# Substitutions in a minibinder against elongation factor Ts

The target is bacterial elongation factor Ts.

Target sequence: MVFSYIHPGGRLGVLIELNCETDFVAKTDGFNELANNIAMQIAATNPLSISRDDIDENLLNREKEIFHQQAVSSGKPENVINKIVEGRIEKFYSEICLFDQEYIRDPDRKISDLFNETIATLGENIVIKRFVRYAIGEESSSD

Starting minibinder: SREERERELLERLLEILRREAALEGEVTDEGERELFEISEEIEEFYESLGQVPPTGADVLAEKFRRGEKISKRYIRSAEKLLRQILRNVLGIDV

This is the structural model for those sequences.
């Protein structure tokens, strides 16, 4: 099912493809609420990917190198530097991967928790296959 | 305008969140009262537009209605997330 969020003013929009197993579940309030909440999350947080496995390997390697260089300047032993880099990579994931993000409307939950709860309630697997986010960038500094 | 009202409400929420995040200890009684009041105002504003608040003010208001205590961790996370909304959705640099 394709679902959209357009923020008032028309400067920001999101489309998602959210799938379940049957048309029956796709018509439920629970499924449609999940879809709306995910679209709003994407609009607000601008994630780069759905899951960690979807991250561009080149981007990940560049971020690792930056974190490593920053940690090297601390003067600590290499094994401590490696742990610092690992921790920063985990934080990076929590910011850019949709499933690792805190839910913007309830920071007591993660997006993955929202999916797991909805799957458990509706009894079907639910998958977000893709999303796109458009924000006006040429006329606003916020993009 | 509606955009000015939206900005005013969200900036008031951010101010309360920042103040409570900066204080040591638990969320103050005054902070809880202010958070509940602003959360209900924000909920009503978006309801009048036929929309769900992107900020989770409706969730926060419901937590208060159920008598839930709000942790400092929640306050710090909510402040961070509200800054993202203001910046990325409303184009406001905070």
């Amino acid at each position: 099912m394709v679902f959209s969020y357009i923020h008032p003013g028309g400067r920001l929009g999101v489309l998602i493809e959210l799938n379940c197993e049957t048309d029956f579940v796709a018509k439920t309030d629970g499924f449609n609420e999940l879809a709306n909440n995910i679209a709003m999350q994407i609009a607000a947080t601008n994630p780069l990917s759905i899951s960690r496995d979807d991250i561009d390997e080149n981007l990940l390697n560049r971020e690792k190198e930056i974190f490593h260089q920053q940690a090297v300047s601390s003067g600590k032993p290499e094994n401590v530097i490696n742990k610092i880099v690992e921790g920063r990579i985990e934080k990076f994931y929590s910011e850019i991967c949709l499933f690792d993000q805190e839910y913007i409307r309830d920071p007591d939950r993660k997006i993955s928790d929202l999916f797991n709860e909805t799957i458990a309630t509706l009894g079907e697997n639910i998958v977000i296959k893709r999303f796109v986010r458009y924000a006006i960038g040429e006329e606003s500094s916020s993009d | 305008s509606r955009e000015e009202r939206e900005r005013e409400l969200l900036e008031r929420l951010l101010e309360i969140l920042r103040r409570e995040a900066a204080l040591e200890g638990e969320v103050t009684d005054e902070g809880e009262r202010e958070l509940f009041e602003i959360s209900e105002e924000i909920e009503e504003f978006y309801e009048s537009l036929g929309q769900v608040p992107p900020t989770g003010a409706d969730v926060l208001a419901e937590k208060f209605r159920r008598g839930e205590k709000i942790s400092k961790r929640y306050i710090r996370s909510a402040e961070k997330l509200l800054r993202q909304i203001l910046r990325n959705v409303l184009g406001i640099d905070v």

All complexes described here are predicted structures, and effects on binding are computed from their interfaces rather than measured.

## Q51→P

The variant Q51→P is predicted to bind much more weakly than the starting design. Binder Q51 lies in a loop against target P8, whereas with proline the complex has no reliable placement. Proline may restrict the loop unfavorably, although no contacts are available to test this.

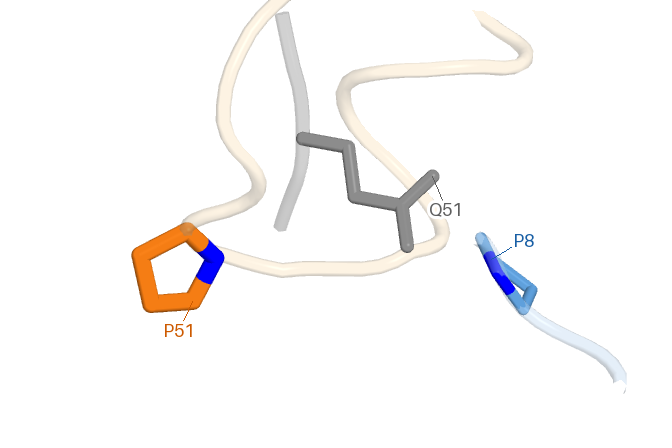
Q51→P beside target P8, with the variant superposed on the earlier pose, the old side chain gray, the new one orange and target residues blue. Each close-up shows one of several predicted models, with close polar atoms joined by dashes; the text follows the consensus of the predictions, so the two can differ.

## P54→A and Y74→N

Together, P54→A and Y74→N rank lower. In the binder's loop, A54 rests against target R105, which proline only grazed. In helix 4, the smaller N74 loses the tyrosine's packing against target P107 and D108. The pose shifts, and binder P53 gives up its backbone hydrogen bond to target R105. Either substitution could be responsible, and neither is kept.

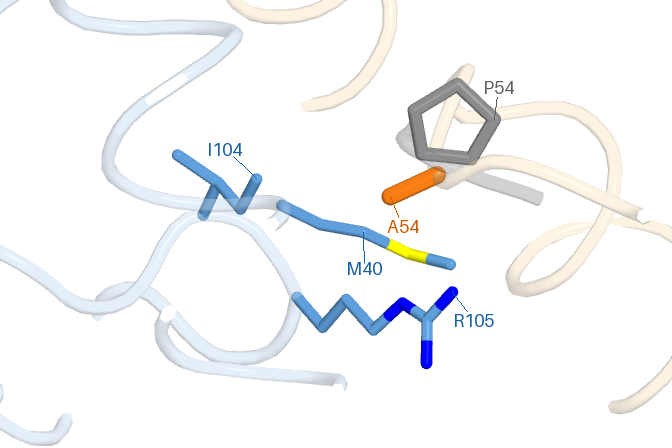
P54→A with target M40, I104 and R105.

## L81→N

L81→N is expected to enhance affinity. The leucine, in binder helix 4, lies against target I104 and P107. Asparagine stays against I104 and adds a hydrogen bond to its backbone, while binder I85 also comes into contact with that residue. An amide probably suits this site because the target loop offers polar main-chain atoms beside a hydrophobic side chain. This variant becomes the working design.

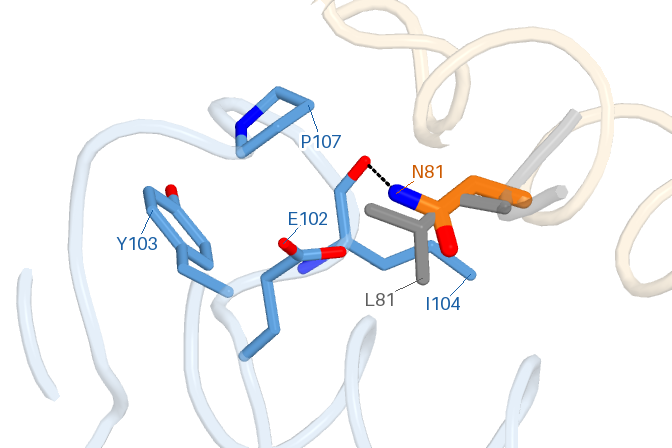
L81→N with target E102, Y103, I104 and P107.

## R73→I

R73→I leaves predicted binding essentially unchanged. From binder helix 4, the arginine forms salt bridges with target E102 and D108 and a hydrogen bond to the backbone of P107, none of which isoleucine replaces. These interactions may contribute little net energy, as is common for charged groups that are also well solvated by water. The working design retains R73.

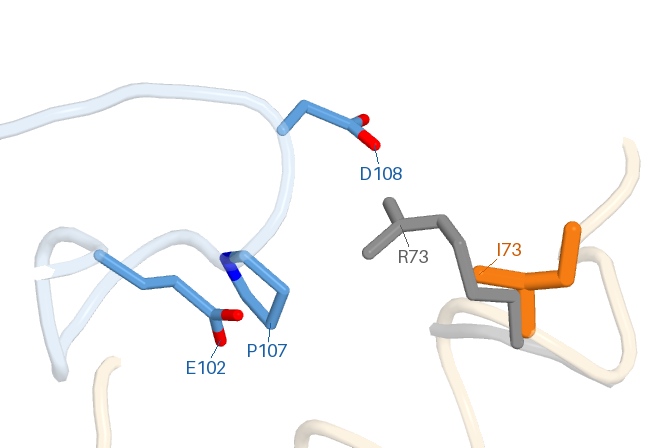
R73→I with target E102, P107 and D108.

## D58→E and K63→R

The calculation disfavors the combination of D58→E and K63→R. Both substitutions lie in binder helix 3 and conserve charge. Position 58 still pairs with target R105, and position 63 with target D106 and D108. The contacts therefore do not explain the decline, and the original residues stay.

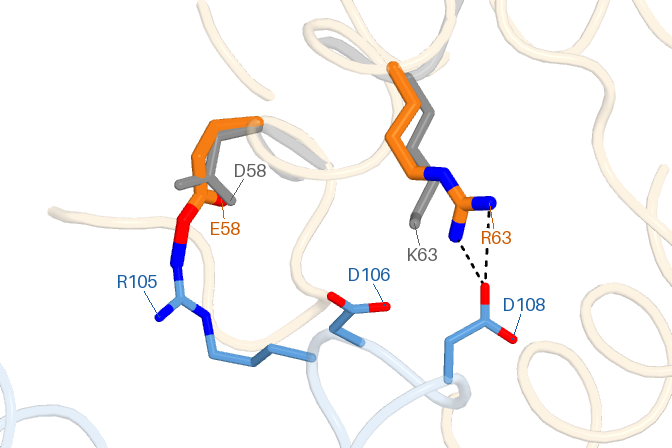
D58→E and K63→R with target R105, D106 and D108.

## E3→S, E6→L, V59→R and G91→Y

A variant carrying E3→S, E6→L, V59→R and G91→Y ranks far lower. In binder helix 1, S3 loses a marginal contact with target G9, and L6 loses the hydrogen bond to target H7. In helix 3, R59 forms a salt bridge with target D106 but brings positive charge close to target R105 and R109. Near the binder's C terminus, Y91 makes new contacts with target H7, R11 and L12. Repulsion and the lost hydrogen bond may outweigh these additions, though the effects cannot be separated.

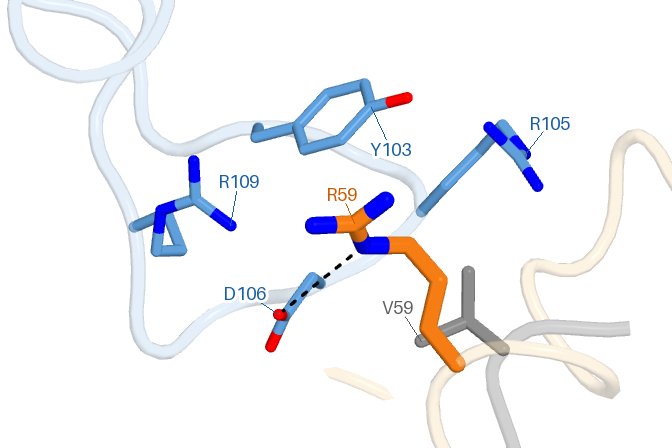
V59→R with target Y103, R105, D106 and R109.

## Q51→M and V59→I

With Q51→M and V59→I, the binder is predicted to bind more tightly. Methionine extends the binder loop's contact from target P8 to Y5, and isoleucine extends that of helix 3 from target D106 to R105. Binder V52 and P54 also settle against target R105 and M40, respectively. Both new side chains plausibly cover more nonpolar surface, namely the rings of Y5 and P8 and the aliphatic stem of R105. Their separate shares are unknown, and both enter the working design.

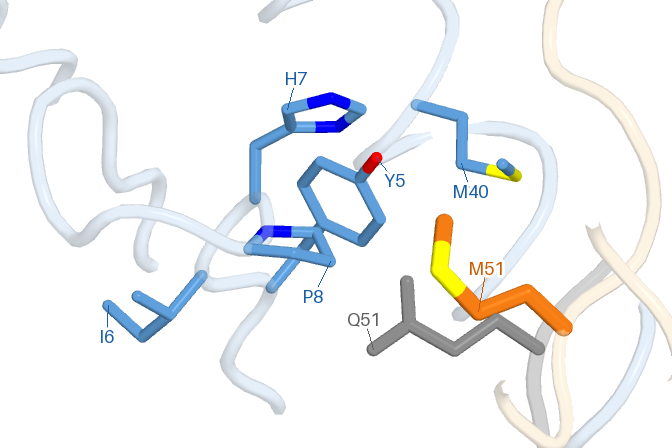
Q51→M with target Y5, I6, H7, P8 and M40.

## P53→G, K80→R, Q84→K and N88→A

The set P53→G, K80→R, Q84→K and N88→A is favored by the calculation. In the binder loop, G53 preserves the backbone hydrogen bond to target R105. In helix 4, R80 just reaches target E102, K84 remains peripheral to target A44 and I104, and A88 keeps its contact with A44 while losing the asparagine's hydrogen bonds to target A44 and R133.

Elsewhere, binder R2 gains packing and a hydrogen bond at target P8, and binder P54 moves from target M40 to H7. The benefit may come from this adjusted fit, but no single substitution can be credited. The whole set is carried forward.

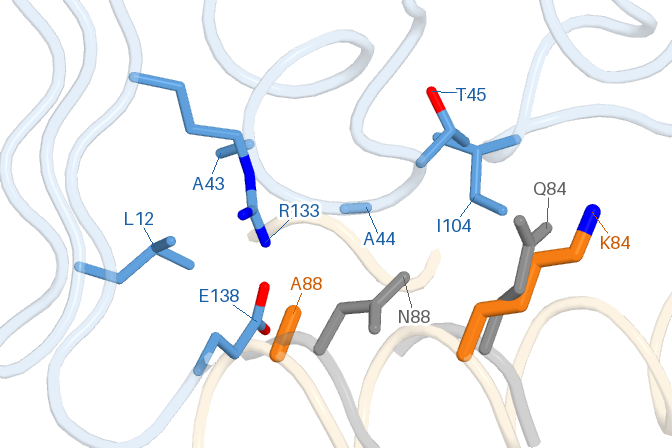
N88→A and Q84→K with target A44, T45, I104 and R133.

## R2→E, K63→E, S77→Y and K84→R

Combining R2→E, K63→E, S77→Y and K84→R is expected to reduce affinity sharply. Binder E2 no longer reaches target P8, and E63 loses the salt bridges to target D106 and D108. In helix 4, Y77 adds contact with target E102 and R84 with target T45, but binder N81 loses a hydrogen bond it had been making to E102. Reversing the charge that faces the target's aspartates is a plausible contributor to the loss.

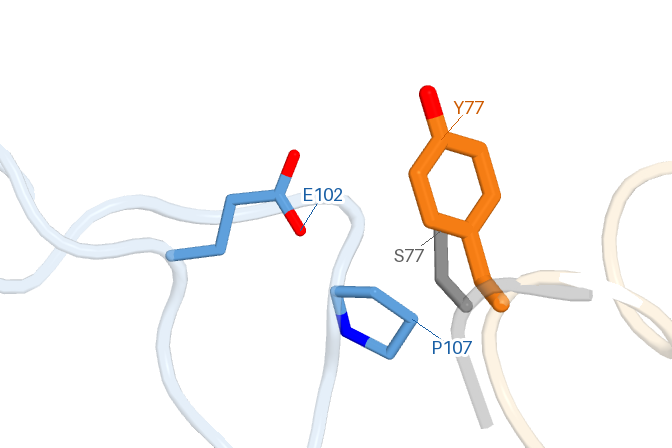
S77→Y with target E102 and P107.

## R2→E and P54→K

R2→E paired with P54→K also ranks far below the working design. The contact between binder helix 1 and target P8 again disappears. Lysine 54 lies against target M40 instead of H7, and the neighboring binder V52 leaves target M40 and R105. This suggests a disturbed loop, although the charge reversal at position 2 may also matter.

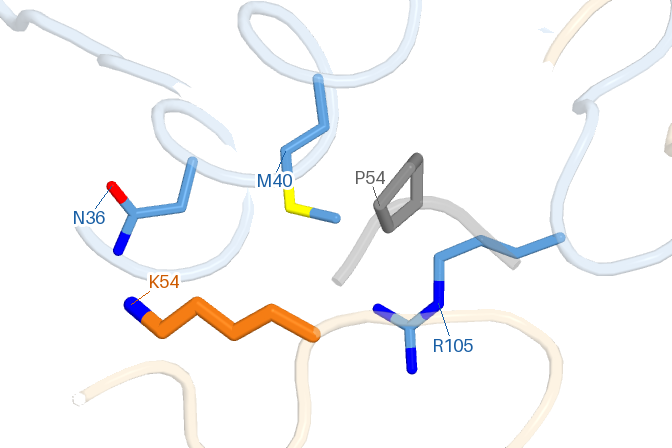
P54→K with target N36, M40 and R105, the earlier binder superposed on the new pose.

## R2→M, L49→D, M51→F and V89→E

The calculation strongly disfavors R2→M, L49→D, M51→F and V89→E in combination. Binder M2 and D49, the latter in helix 2, both lose touch with target P8, while F51 keeps the methionine's partners. In helix 4, E89 forms hydrogen bonds to target Y5 and H7 and reaches L12. Placing a carboxylate among these residues may carry a desolvation cost that the new bonds do not repay, but it is only one possible cause.

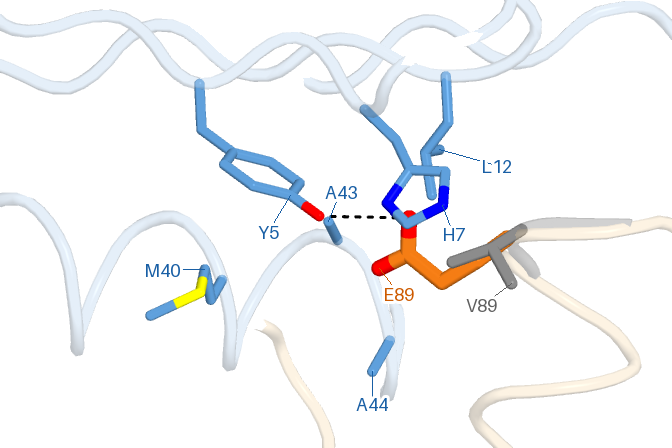
V89→E with target Y5, H7, L12 and M40.

## M51→V

M51→V ranks about level with the working design. Valine still contacts target Y5 and P8, so a smaller aliphatic side chain appears sufficient. Binder R2 leaves target P8 and V52 leaves target R105, while binder Y46 and L49 meet target H7 and P8. The R2 contact thus seems dispensable, at least when others replace it. M51 is retained.

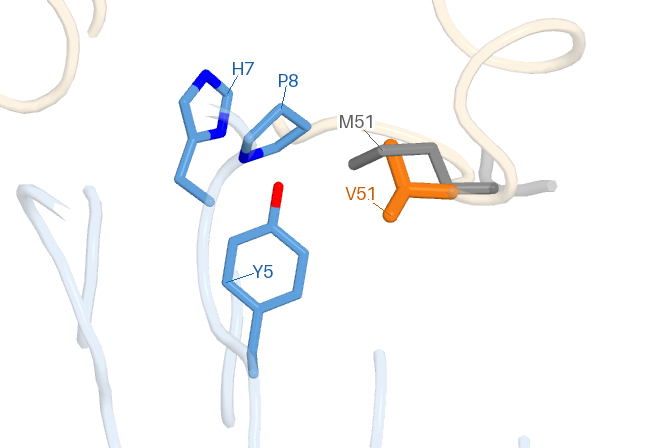
M51→V with target Y5, H7 and P8.

## R2→F, E6→D, K63→Y and I85→L

Much weaker binding is predicted for R2→F, E6→D, K63→Y and I85→L together. Binder F2 makes no stable contact, whereas D6 preserves the hydrogen bond to target H7. Y63 only brushes target D106 and D108, which lysine paired with, and L85 in helix 4 shifts from target I104 to A44. A loosened hold on the target loop spanning I104 to D108 could account for part of the effect.

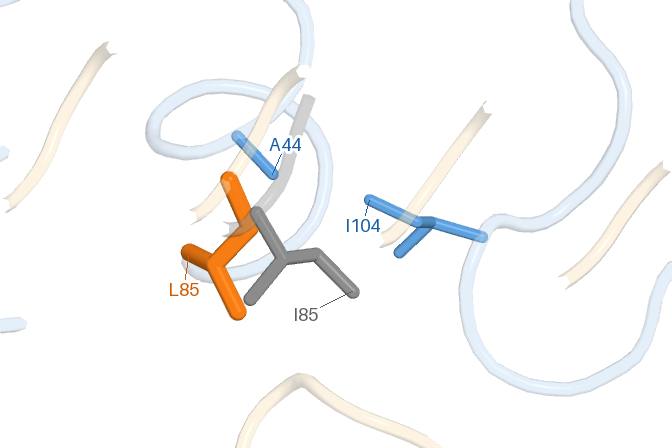
I85→L with target A44 and I104.

## A22→S, M51→F, I59→V and A88→N

The variant with A22→S, M51→F, I59→V and A88→N ranks much lower. Binder position 22, in helix 1, has no lasting target contact as either residue, and F51 again meets target Y5 and P8. V59 loses contact with target R105, while N88 recovers its hydrogen bonds to target A44 and R133. These reversions undo parts of earlier favored sets, but phenylalanine 51 is shared with another strongly disfavored variant, so the cause remains ambiguous.

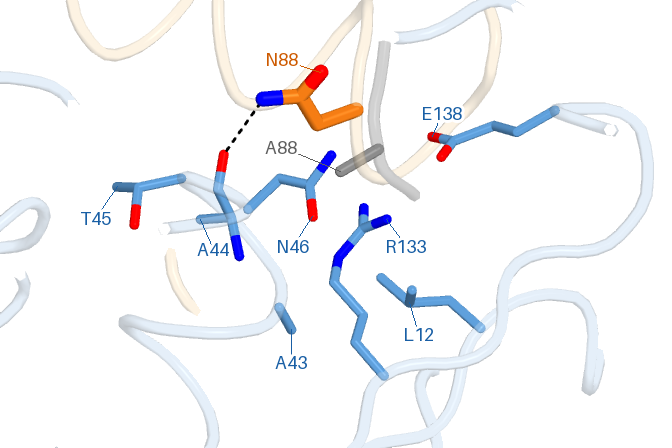
A88→N with target A43, A44, T45 and R133.

## P54→D and S77→D

P54→D with S77→D is expected to reduce affinity substantially. Binder D54 exchanges packing against target H7 for a hydrogen bond to Y5. Binder D77 remains against target P107 but places a negative charge near E102, which loses its hydrogen bond to binder N81. Repulsion at this site probably compounds the removal of the proline.

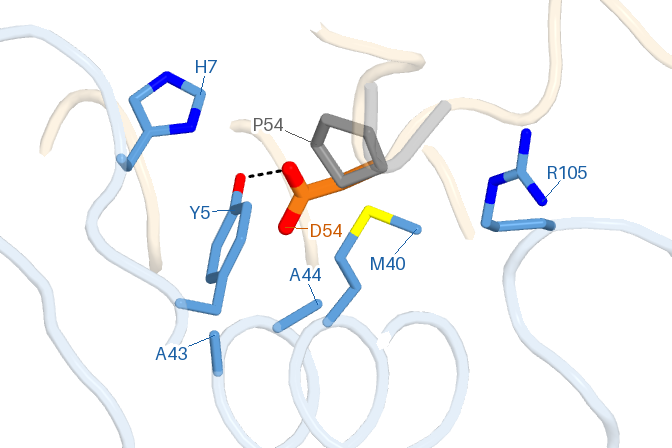
P54→D with target Y5, H7, M40 and R105.

## P54→H

On its own, P54→H is predicted to bind more weakly. Histidine contacts target Y5 and M40, forming hydrogen bonds with the former and with the backbone of the latter. It gives up the proline's contact with target H7, and binder R2 loses its hydrogen bond to target P8. Proline's compact, rigid ring may support the binder loop in a way that extra polar contacts cannot replace.

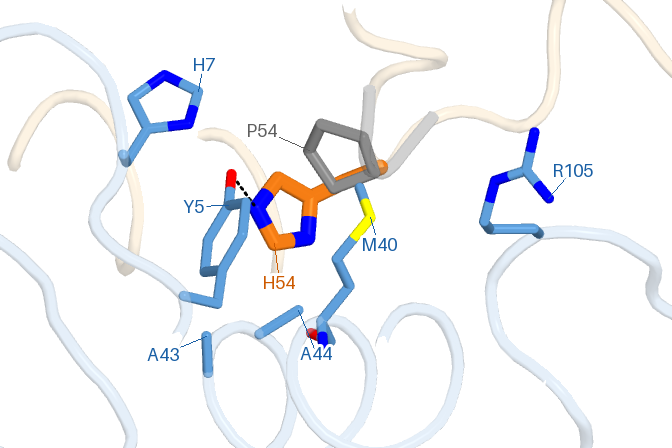
P54→H with target Y5, H7, M40 and A44.

## E6→L, L49→F, D58→E and R80→K

The substitutions E6→L, L49→F, D58→E and R80→K together rank lower. Binder L6 cannot form the hydrogen bond to target H7, although binder Y46 now does, and F49 lies more fully against target P8. E58 keeps the salt bridge to target R105, while K80 sits near the like charge of target K91. Binder R2 and P54 also lose their contacts with target P8 and H7. D58→E has now appeared twice in disfavored variants, but never alone.

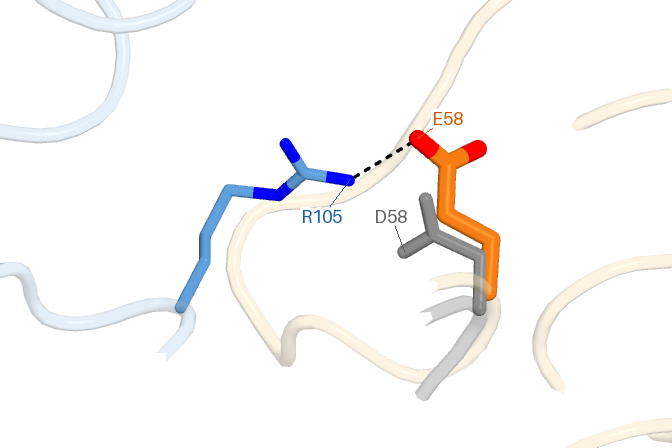
D58→E with target R105.

## P54→N

P54→N is disfavored by the calculation. Like histidine, asparagine forms hydrogen bonds with target Y5 and the backbone of M40 at the expense of contact with H7, and binder R2 withdraws from target P8. Every variant that replaces P54 ranks lower, which supports the inference that the loop benefits from proline's shape or rigidity.

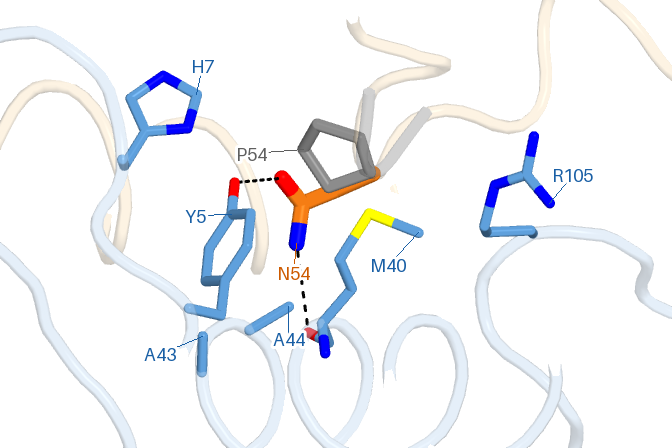
P54→N with target Y5, H7, M40 and A44.

## V89→Q

V89→Q is expected to reduce affinity. Binder Q89 keeps the valine's contact with target H7, reaches L12 and forms hydrogen bonds to Y5 and H7. However, binder R2 leaves target P8 and V52 leaves target M40. Glutamate made similar bonds in a disfavored variant, suggesting that a long polar side chain fits here less well than valine, even without a charge.

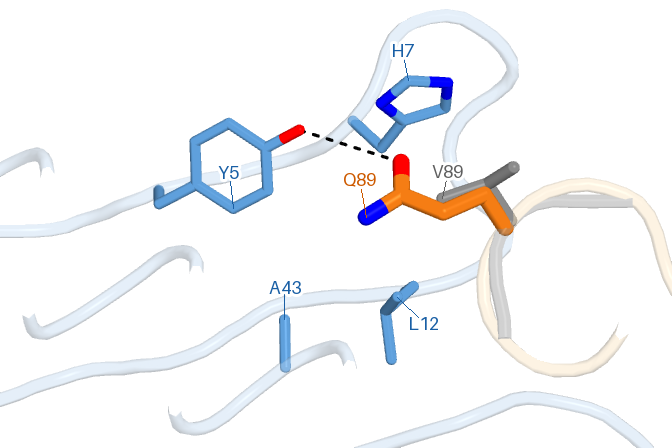
V89→Q with target Y5, H7, L12 and A43.

## The final design and the preferences of the target

The best design carries Q51→M, P53→G, V59→I, K80→R, L81→N, Q84→K and N88→A. It ranks far above the starting design, and its interface is predicted with confidence.

Final minibinder: SREERERELLERLLEILRREAALEGEVTDEGERELFEISEEIEEFYESLGMVGPTGADILAEKFRRGEKISKRYIRSAERNLRKILRAVLGIDV

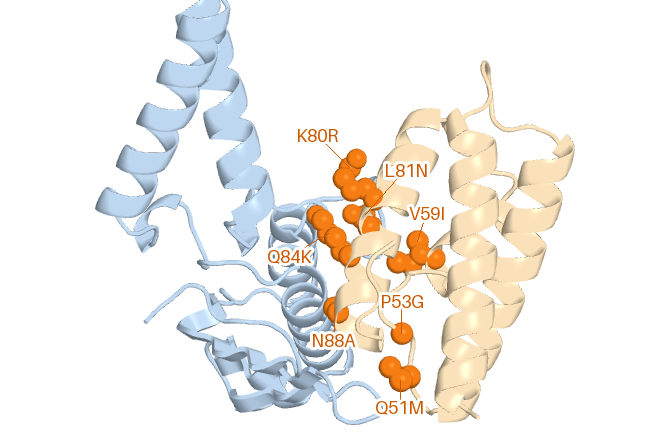
The final complex, with the target pale blue, the binder pale orange and side chains that differ from the start shown as orange spheres.

Along the target loop from E102 to D108, the predictions favor matched polar groups combined with close packing. The best-isolated gain is asparagine at binder position 81, which in the final design lies against target I104 and forms a hydrogen bond to E102. Binder D58 and K63 supply opposite charges to target R105 and to D106 and D108, and the G53 backbone bonds to R105. Binder I59, Y74, S77 and I85 provide packing, although their individual contributions are unresolved. Binder R73 can be replaced by isoleucine at no evident cost.

Around target Y5, H7, P8, M40 and A44, the predictions favor modest nonpolar side chains: methionine or valine at binder position 51, proline at 54 and valine at 89, with alanine at 88 supported only as part of a set. Binder E6 adds a hydrogen bond to target H7.

The calculation argues against proline at binder position 51, replacement of P54 and long polar residues at 89. On the less direct evidence of combined substitutions, it also disfavors positive charge at 59, negative charge at 77 and loss of lysine at 63. Additional hydrogen bonds to target Y5 consistently accompany weaker predicted binding, so a new contact is best judged together with the packing it displaces.